Researcher: The surface this nanobody covers takes in a helix, the neighbouring strand and a loop region near the C-terminus of the target, a UPF0033 domain-containing protein from Methanomicrobiales.

The target sequence is: MTKLELNVCGRSCPIPVLETRKKIREMAIGDELLIIVEYPPSKDNIIRFILRERHELCQIQEIDGKYHILIRKNGEINEPKISGFD

The starting nanobody is: QVQLQESGGGLVQAGDSLRLSCTTSGSNFIYLDMGWFRQAPGEEREFGASIDFDGITNYADSVKGRFTISRDNAKNTVYLQMNSLKAEDTAVYYCAASTTGRALSEGDYKYWGQGTQVTVSS

The predicted pose of the binder on its target:
Amino acid sequence: MTKLELNVCGRSCPIPVLETRKKIREMAIGDELLIIVEYPPSKDNIIRFILRERHELCQIQEIDGKYHILIRKNGEINEPKISGFD
Amino acid sequence: QVQLQESGGGLVQAGDSLRLSCTTSGSNFIYLDMGWFRQAPGEEREFGASIDFDGITNYADSVKGRFTISRDNAKNTVYLQMNSLKAEDTAVYYCAASTTGRALSEGDYKYWGQGTQVTVSS
């Protein structure tokens, strides 16, 4: 497990999401990424991208006016065989 | 990290309606996938309904058309409106939450409430 950091403070849309996507492509399954972002719309876009890609949202903290978003790259989720999900 | 509290269960007659509520404590409700599961005595827990962080809903065939899941992000609350209740709907109903996006199975839900009893008499 490798822990990586990406600071996208000061970047305008769509750069924060694009940088996040690029960083995740470099990661192995199980690696963690800490994303630091200032702008609330960028925070929301990053988080929704992570969730739509089915990665794990581990933690969100606000520290000194910046959002710290911890995620884990996940290629493994539970099997989709529950009644009503198919 | 995420705490869930169900309410609204009770004893009703077949054909009645009942609304369950599940309130979350903690931050980040708007990013959670929420679900309702149920377990009748002697049976495995089964999926009832879900609503994801984008508001997309899914229902088990046995409740489709009768149950409606909804969320109120301002109140950190998810609801299950149950109409046209049948004796077969008698179960403990559990609220569940997932931090893995677009939950596809029961195992994706890592946070569970204690459950609320719904009993439907014929």

Modeller: Numbering runs sequentially along each chain, with no antibody scheme. Each mutant is compared with the parent, the best design up to that point. All the structures and outcomes are computed predictions, untested by experiment.

Researcher: What happens with N28->T + N58->Y, in the binder's CDR1 and CDR2?

Modeller: The mutant ranks lower, so the parent stays. N28 rests against target I60 and N58 grazes target F85, whereas neither replacement holds a steady contact. The pose shifts, forming new hydrogen bonds but losing aromatic packing against target L51, R52 and F85. Either mutation could be responsible.

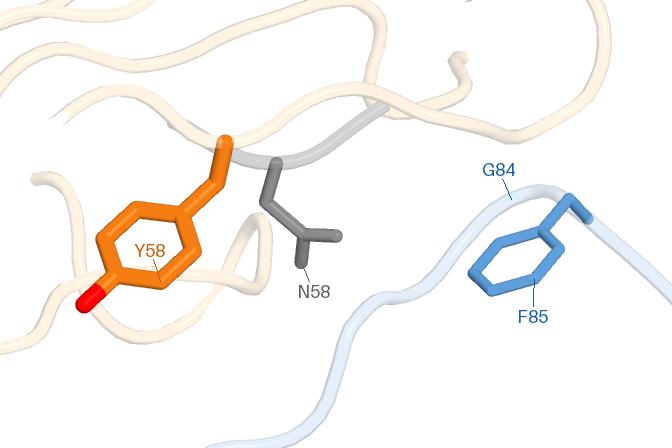
N58->Y near target G84 and F85, with the old side chain gray, the new one orange and target residues blue. Each close-up shows one of several predicted models, with close polar atoms joined by dashes; the text counts only contacts that most of the models share.

Researcher: And L104->Q, in CDR3?

Modeller: It is predicted to be beneficial and is carried forward. Leucine lies against target R54 and P80, glutamine against R54 and K81. Binder T99 also gains a hydrogen bond to target E56, while binder Y109 loses target F85. A polar amide may suit these charged neighbours better than a hydrocarbon does.

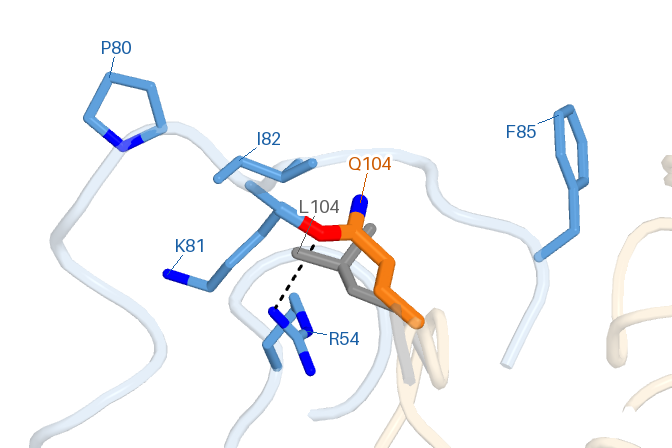
L104->Q among target R54, P80, K81, I82 and F85.

Researcher: What does Y31->W do in CDR1?

Modeller: Its predicted effect is neutral, and tyrosine stays. Y31 hydrogen-bonds to target D44 and nestles among I47, R48, L51, L57 and I60, between helix and strand. Tryptophan keeps most of that packing, though not I60 or the hydrogen bond, and CDR2 loses some contact with the target's arginines. A large ring seems to matter more than the hydroxyl.

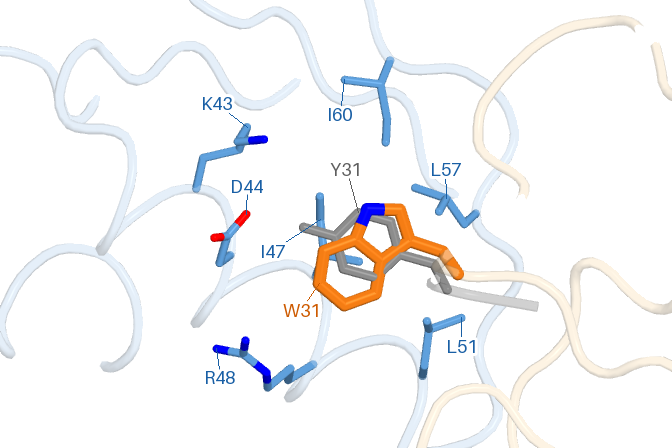
Y31->W among target K43, D44, I47, R48, L51, L57 and I60.

Researcher: How about D108->E, in CDR3?

Modeller: It comes out ahead in the prediction and becomes the parent. Both acids form a salt bridge with target R54, but glutamate, longer by a methylene, also reaches target I77. The backbone of binder G107 gains a hydrogen bond to target E79 as well. The extra reach plausibly helps here.

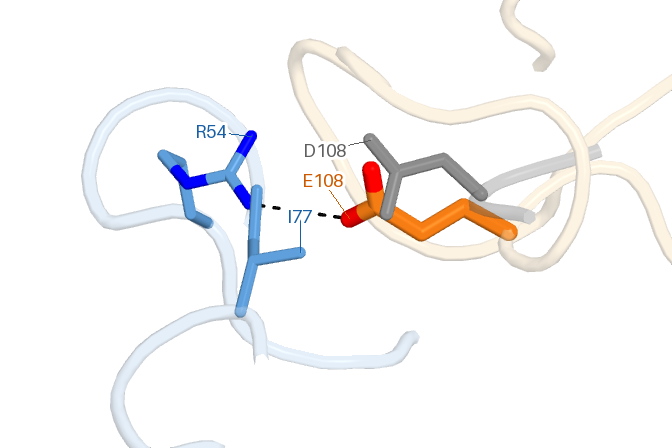
D108->E beside target R54 and I77.

Researcher: What about T99->Q, in the same loop?

Modeller: The predicted effect is negative, so threonine is retained. Both residues pair backbone to backbone with target L57, but only threonine hydrogen-bonds to target E56. Its hydroxyl, held close to the main chain, is probably better placed than an amide on a long, flexible arm.

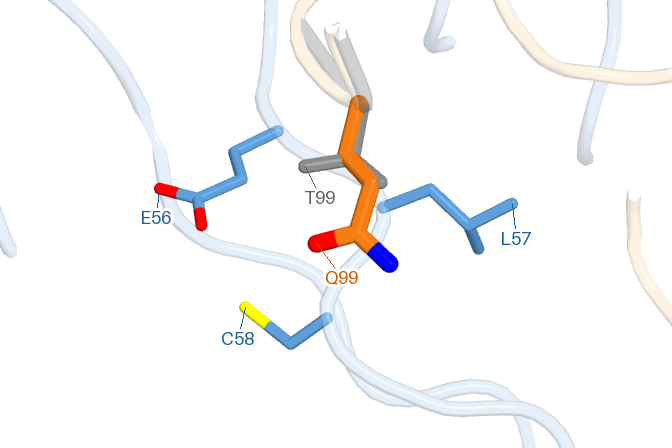
T99->Q alongside target E56, L57 and C58.

Researcher: And G101->T + Q104->Y, both in CDR3?

Modeller: This mutant ranks far lower and is dropped. In the parent, G101 makes a main-chain hydrogen bond with target H55. Q104 makes one with target I82 while touching R54, K81 and F85. The mutant cannot be placed reliably. Added bulk might disrupt that backbone pairing, but the two mutations cannot be judged separately.

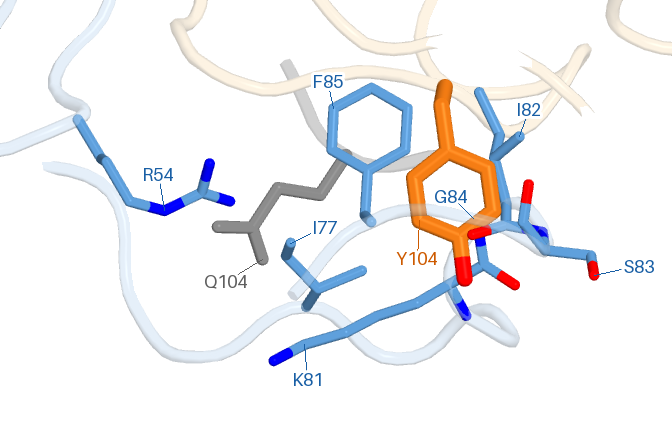
Q104->Y laid onto the earlier design's pose, with target R54, I77, K81, I82, S83, G84 and F85.

Researcher: What comes of D54->E + S105->Y, in CDR2 and CDR3?

Modeller: The mutant is expected to be a stronger binder, and both mutations are kept. Binder S105 hydrogen-bonds to target E79, whereas tyrosine spreads across I77, E79, P80 and K81. Binder Q104 gains a hydrogen bond to target K81, and binder G107 loses its bond to E79. In CDR2, D54 forms salt bridges with target R48 and R52, while E54 pairs only with R52 and lies against it. The ring's broad coverage is a plausible source of the gain, though neither mutation is made alone.

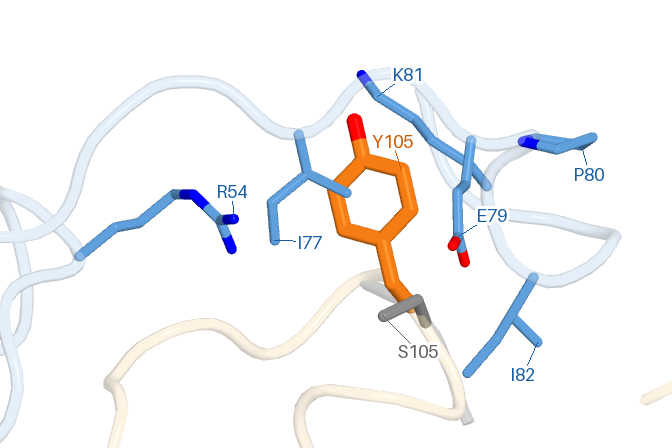
S105->Y with target R54, I77, E79, P80, K81 and I82.

Researcher: How does E54->S + T100->I fare, in the same two loops?

Modeller: It comes out behind in the prediction and is set aside. Serine gives up the salt bridge to target R52. Isoleucine still touches target R54 and adds E56, but cannot make threonine's hydrogen bond to target N74. Binder R102 gains a bond to the backbone of target R52, apparently too little to compensate.

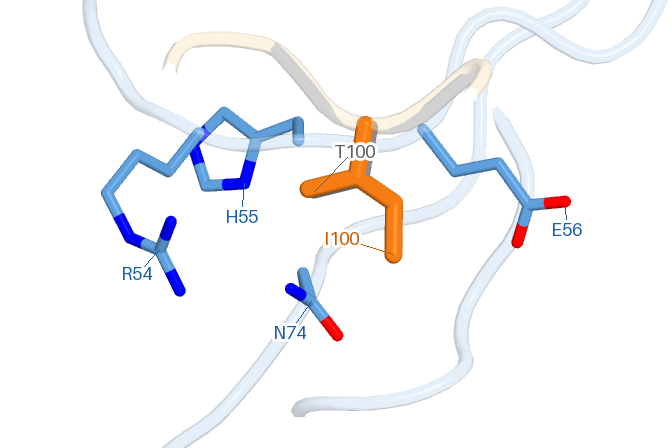
T100->I near target R54, H55, E56 and N74.

Researcher: And Y31->E + S50->Y, in CDR1 and CDR2?

Modeller: The pair is predicted to be strongly deleterious, and the parent stands. No dependable binding geometry emerges. Glutamate would put a charge where the Y31 ring meets a largely hydrophobic patch, close to the target's acidic D44. Binder S50 only brushes target F85, and a tyrosine there might crowd the interface. Either or both could contribute.

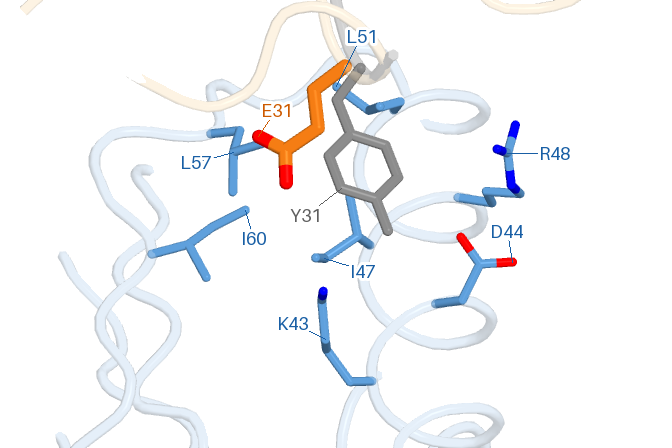
Y31->E laid onto the earlier design's pose, with target K43, D44, I47, R48, L51, L57 and I60.

Researcher: What does the binder's E54->Q do?

Modeller: It ranks about level, so glutamate remains. Glutamine loses the salt bridge and packing with target R52 and finds no lasting partner, while binder N58 picks up target G84 and a hydrogen bond to the backbone of S83. The salt bridge appears dispensable, or else the new contacts offset its loss.

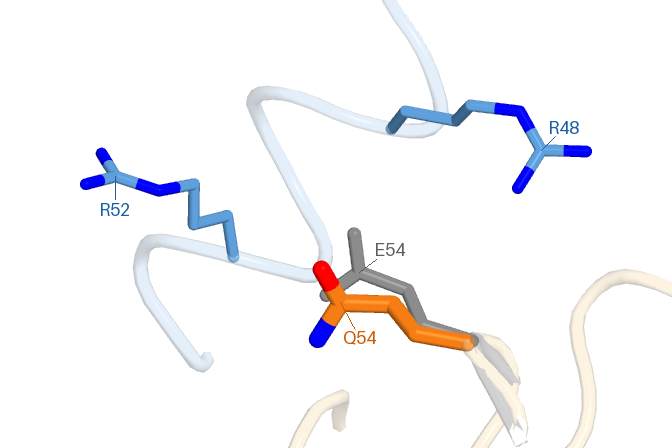
E54->Q near target R48 and R52.

Researcher: What about N28->L + T99->I, in CDR1 and CDR3?

Modeller: That is expected to be a weaker binder and is not kept. Leucine adds target L57 to the existing I60 contact. Isoleucine preserves the backbone bond with L57 and lies against both it and target E56, but loses the E56 hydrogen bond, as glutamine does. Elsewhere, binder Y31 loses its bond to target D44, and binder F53 leaves target R48 and R52. Extra local packing seems not to repay those losses.

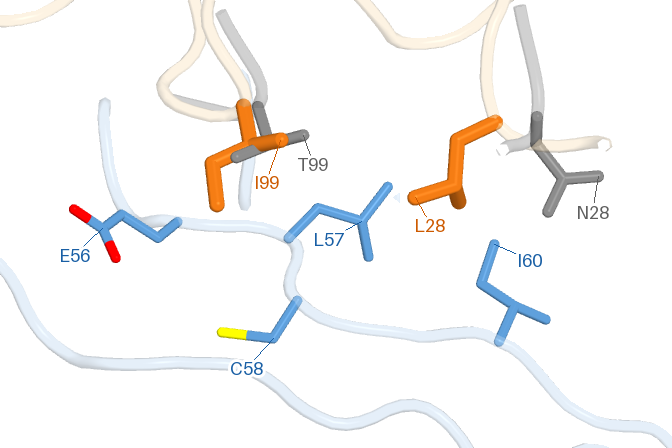
N28->L + T99->I with target E56, L57, C58 and I60.

Researcher: And E106->S, in CDR3?

Modeller: It is predicted to be neutral, leaving the parent unchanged. Either side chain only skims target I82, which suggests that the interface depends little on this charge.

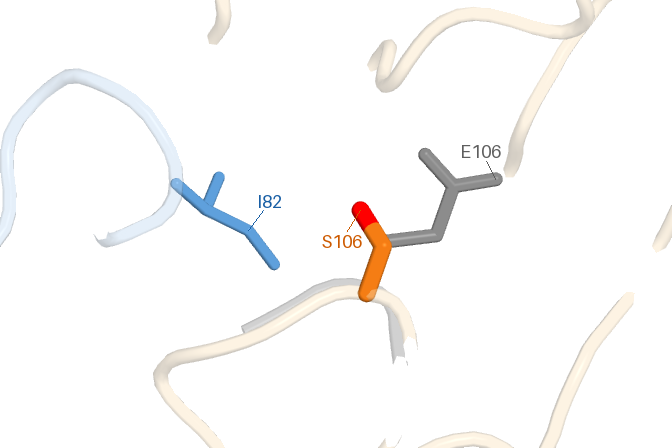
E106->S near target I82.

Researcher: How does R102->L fare, in the same loop?

Modeller: It falls far behind in the prediction, so arginine stays. Binder R102 leans on target R52 and hydrogen-bonds through its backbone to target R54. With leucine, the complex has no trustworthy pose. Leucine could in principle make the same backbone bond, so these contacts do not explain so large a loss.

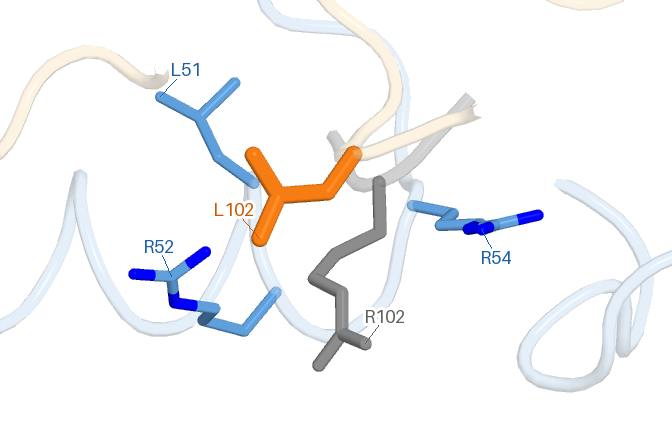
R102->L with target L51, R52 and R54.

Researcher: What happens with F53->Y, in CDR2?

Modeller: The mutant ranks lower and is discarded. Phenylalanine sits against R48, L51 and R52 on the target helix. Tyrosine keeps only L51, and binder E54 also loses its packing against R52. The added hydroxyl may not fit where the ring lies between the arginine side chains.

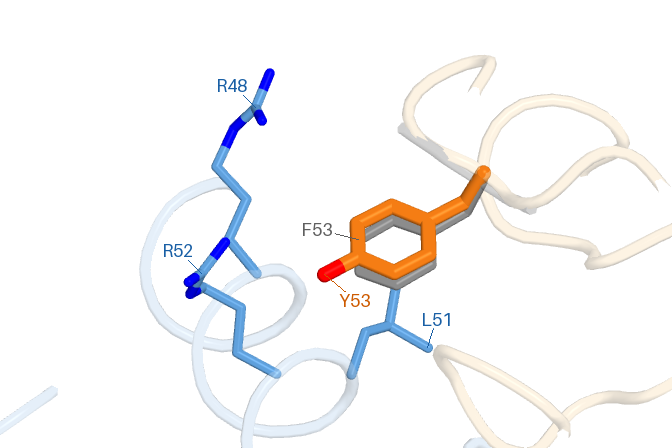
F53->Y beside target R48, L51 and R52.

Researcher: And E108->D, restoring the starting residue in CDR3?

Modeller: The prediction is essentially unchanged, and glutamate is kept. Aspartate holds the salt bridge with target R54 but loses I77, while binder Y105 gains contact with R54. Glutamate's earlier advantage thus seems to depend on context, perhaps because Y105 now covers target I77 too.

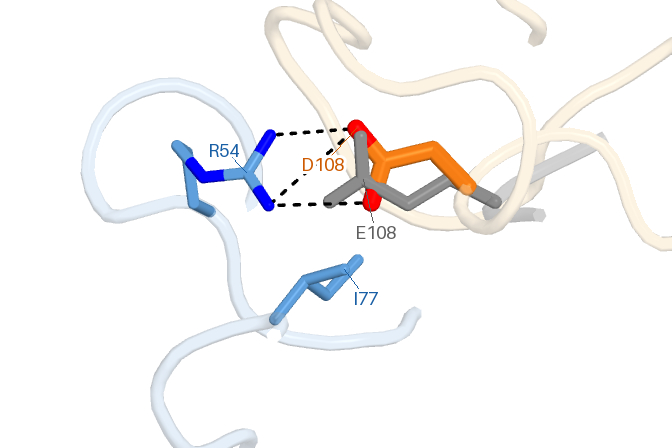
E108->D beside target R54 and I77.

Researcher: What about Y31->I, in CDR1?

Modeller: The predicted effect is strongly negative, and tyrosine remains. Isoleucine keeps none of the ring's contacts with the target helix and strand. Binder I30 and L32 come to touch target I60 and L57 respectively, but binder N28 loses I60, and binder F53 loses target R48 and R52. Since tryptophan is tolerated, the site probably needs the reach and flat face of a ring, beyond mere hydrophobicity.

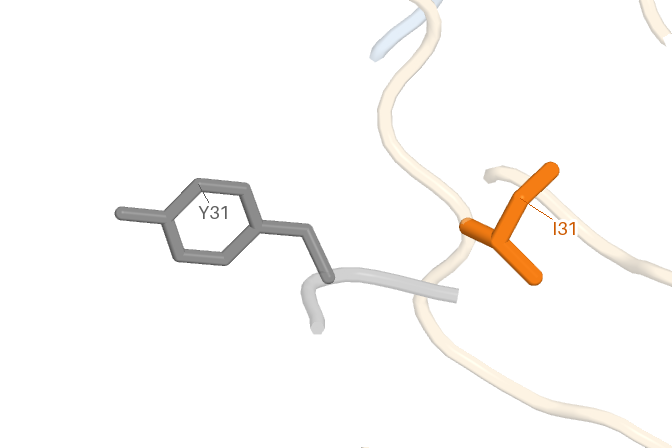
Y31->I, with the old binder laid onto the new pose.

Researcher: What does E108->T do in CDR3?

Modeller: It is expected to make a much weaker binder and is not adopted. Glutamate pairs with target R54 and touches I77, whereas the mutant has no reliable placement. Threonine is short and uncharged. Because the short aspartate is tolerated, the missing charge is the likelier cause.

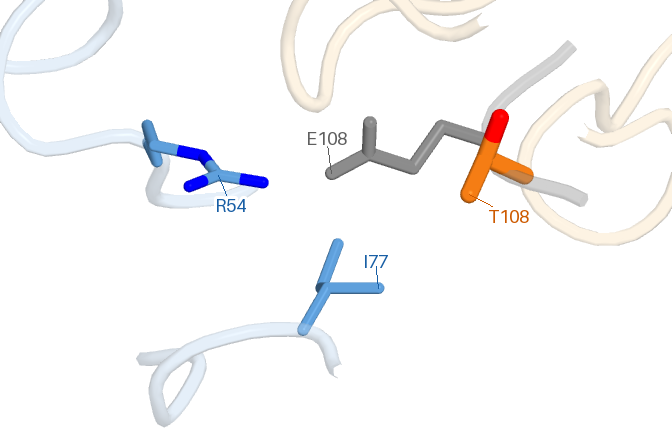
E108->T with target R54 and I77.

Researcher: And Y31->P + Y105->L, in CDR1 and CDR3?

Modeller: The pair ranks far below the parent, which stays. It removes both the ring between the target's helix and strand and the ring covering target I77, E79, P80 and K81, and the resulting pose is uncertain. Proline also constrains the backbone. The Y31->I result suggests that losing Y31 could suffice, so leucine's effect is unresolved.

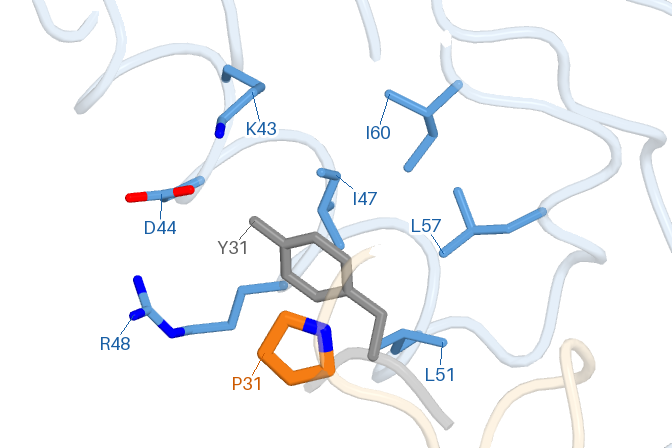
Y31->P with target K43, D44, I47, R48, L51, L57 and I60.

Researcher: How about E108->A, in CDR3?

Modeller: It is predicted to be severely deleterious, so glutamate stays. A methyl group cannot replace the salt bridge to target R54 and is unlikely to reach I77, and no convincing complex emerges. Together with the threonine and aspartate results, this points to a need for negative charge here.

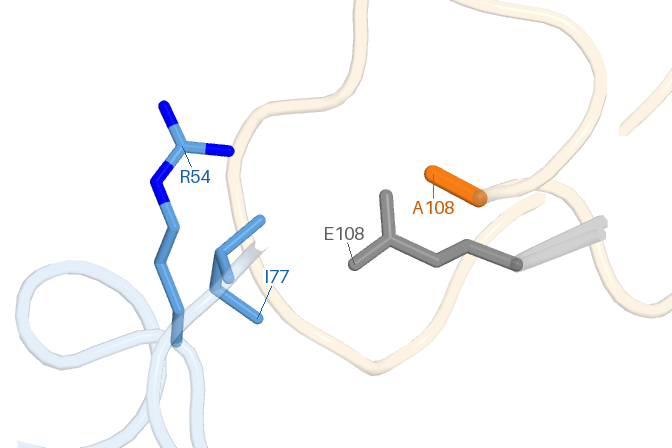
E108->A with target R54 and I77.

Researcher: Which design is best overall?

Modeller: The one carrying D54->E + L104->Q + S105->Y + D108->E. It ranks far higher than the starting nanobody, and its interface is predicted with confidence.

Its sequence is: QVQLQESGGGLVQAGDSLRLSCTTSGSNFIYLDMGWFRQAPGEEREFGASIDFEGITNYADSVKGRFTISRDNAKNTVYLQMNSLKAEDTAVYYCAASTTGRAQYEGEYKYWGQGTQVTVSS

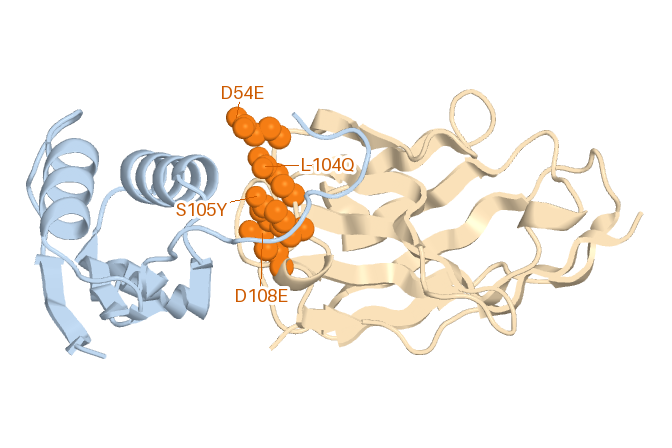
The final complex, with the target pale blue, the binder pale orange and side chains that differ from the start as orange spheres.

Researcher: What does this target want from a binder?

Modeller: Against the target helix, the predictions favor aromatic rings: tyrosine or tryptophan at binder position 31, and phenylalanine over tyrosine at 53. Along the strand they favor threonine at binder 99, combining a backbone bond to target L57 with a hydrogen bond to E56. Target R54 calls for an acid at binder 108, whereas the acids at binder 54 and 106 look replaceable.

Over the target's C-terminal loop, the predictions prefer glutamine to leucine at binder 104. Tyrosine at 105 covers that loop broadly, though its benefit is seen only together with another mutation. They also favor keeping binder R102, for reasons the contacts leave unclear.

The predicted changes to avoid are removing the ring at binder 31, neutralizing 108 and, more tentatively, trading the hydrogen bonds of T99 and T100 for hydrophobic bulk or enlarging 101 and 104 together.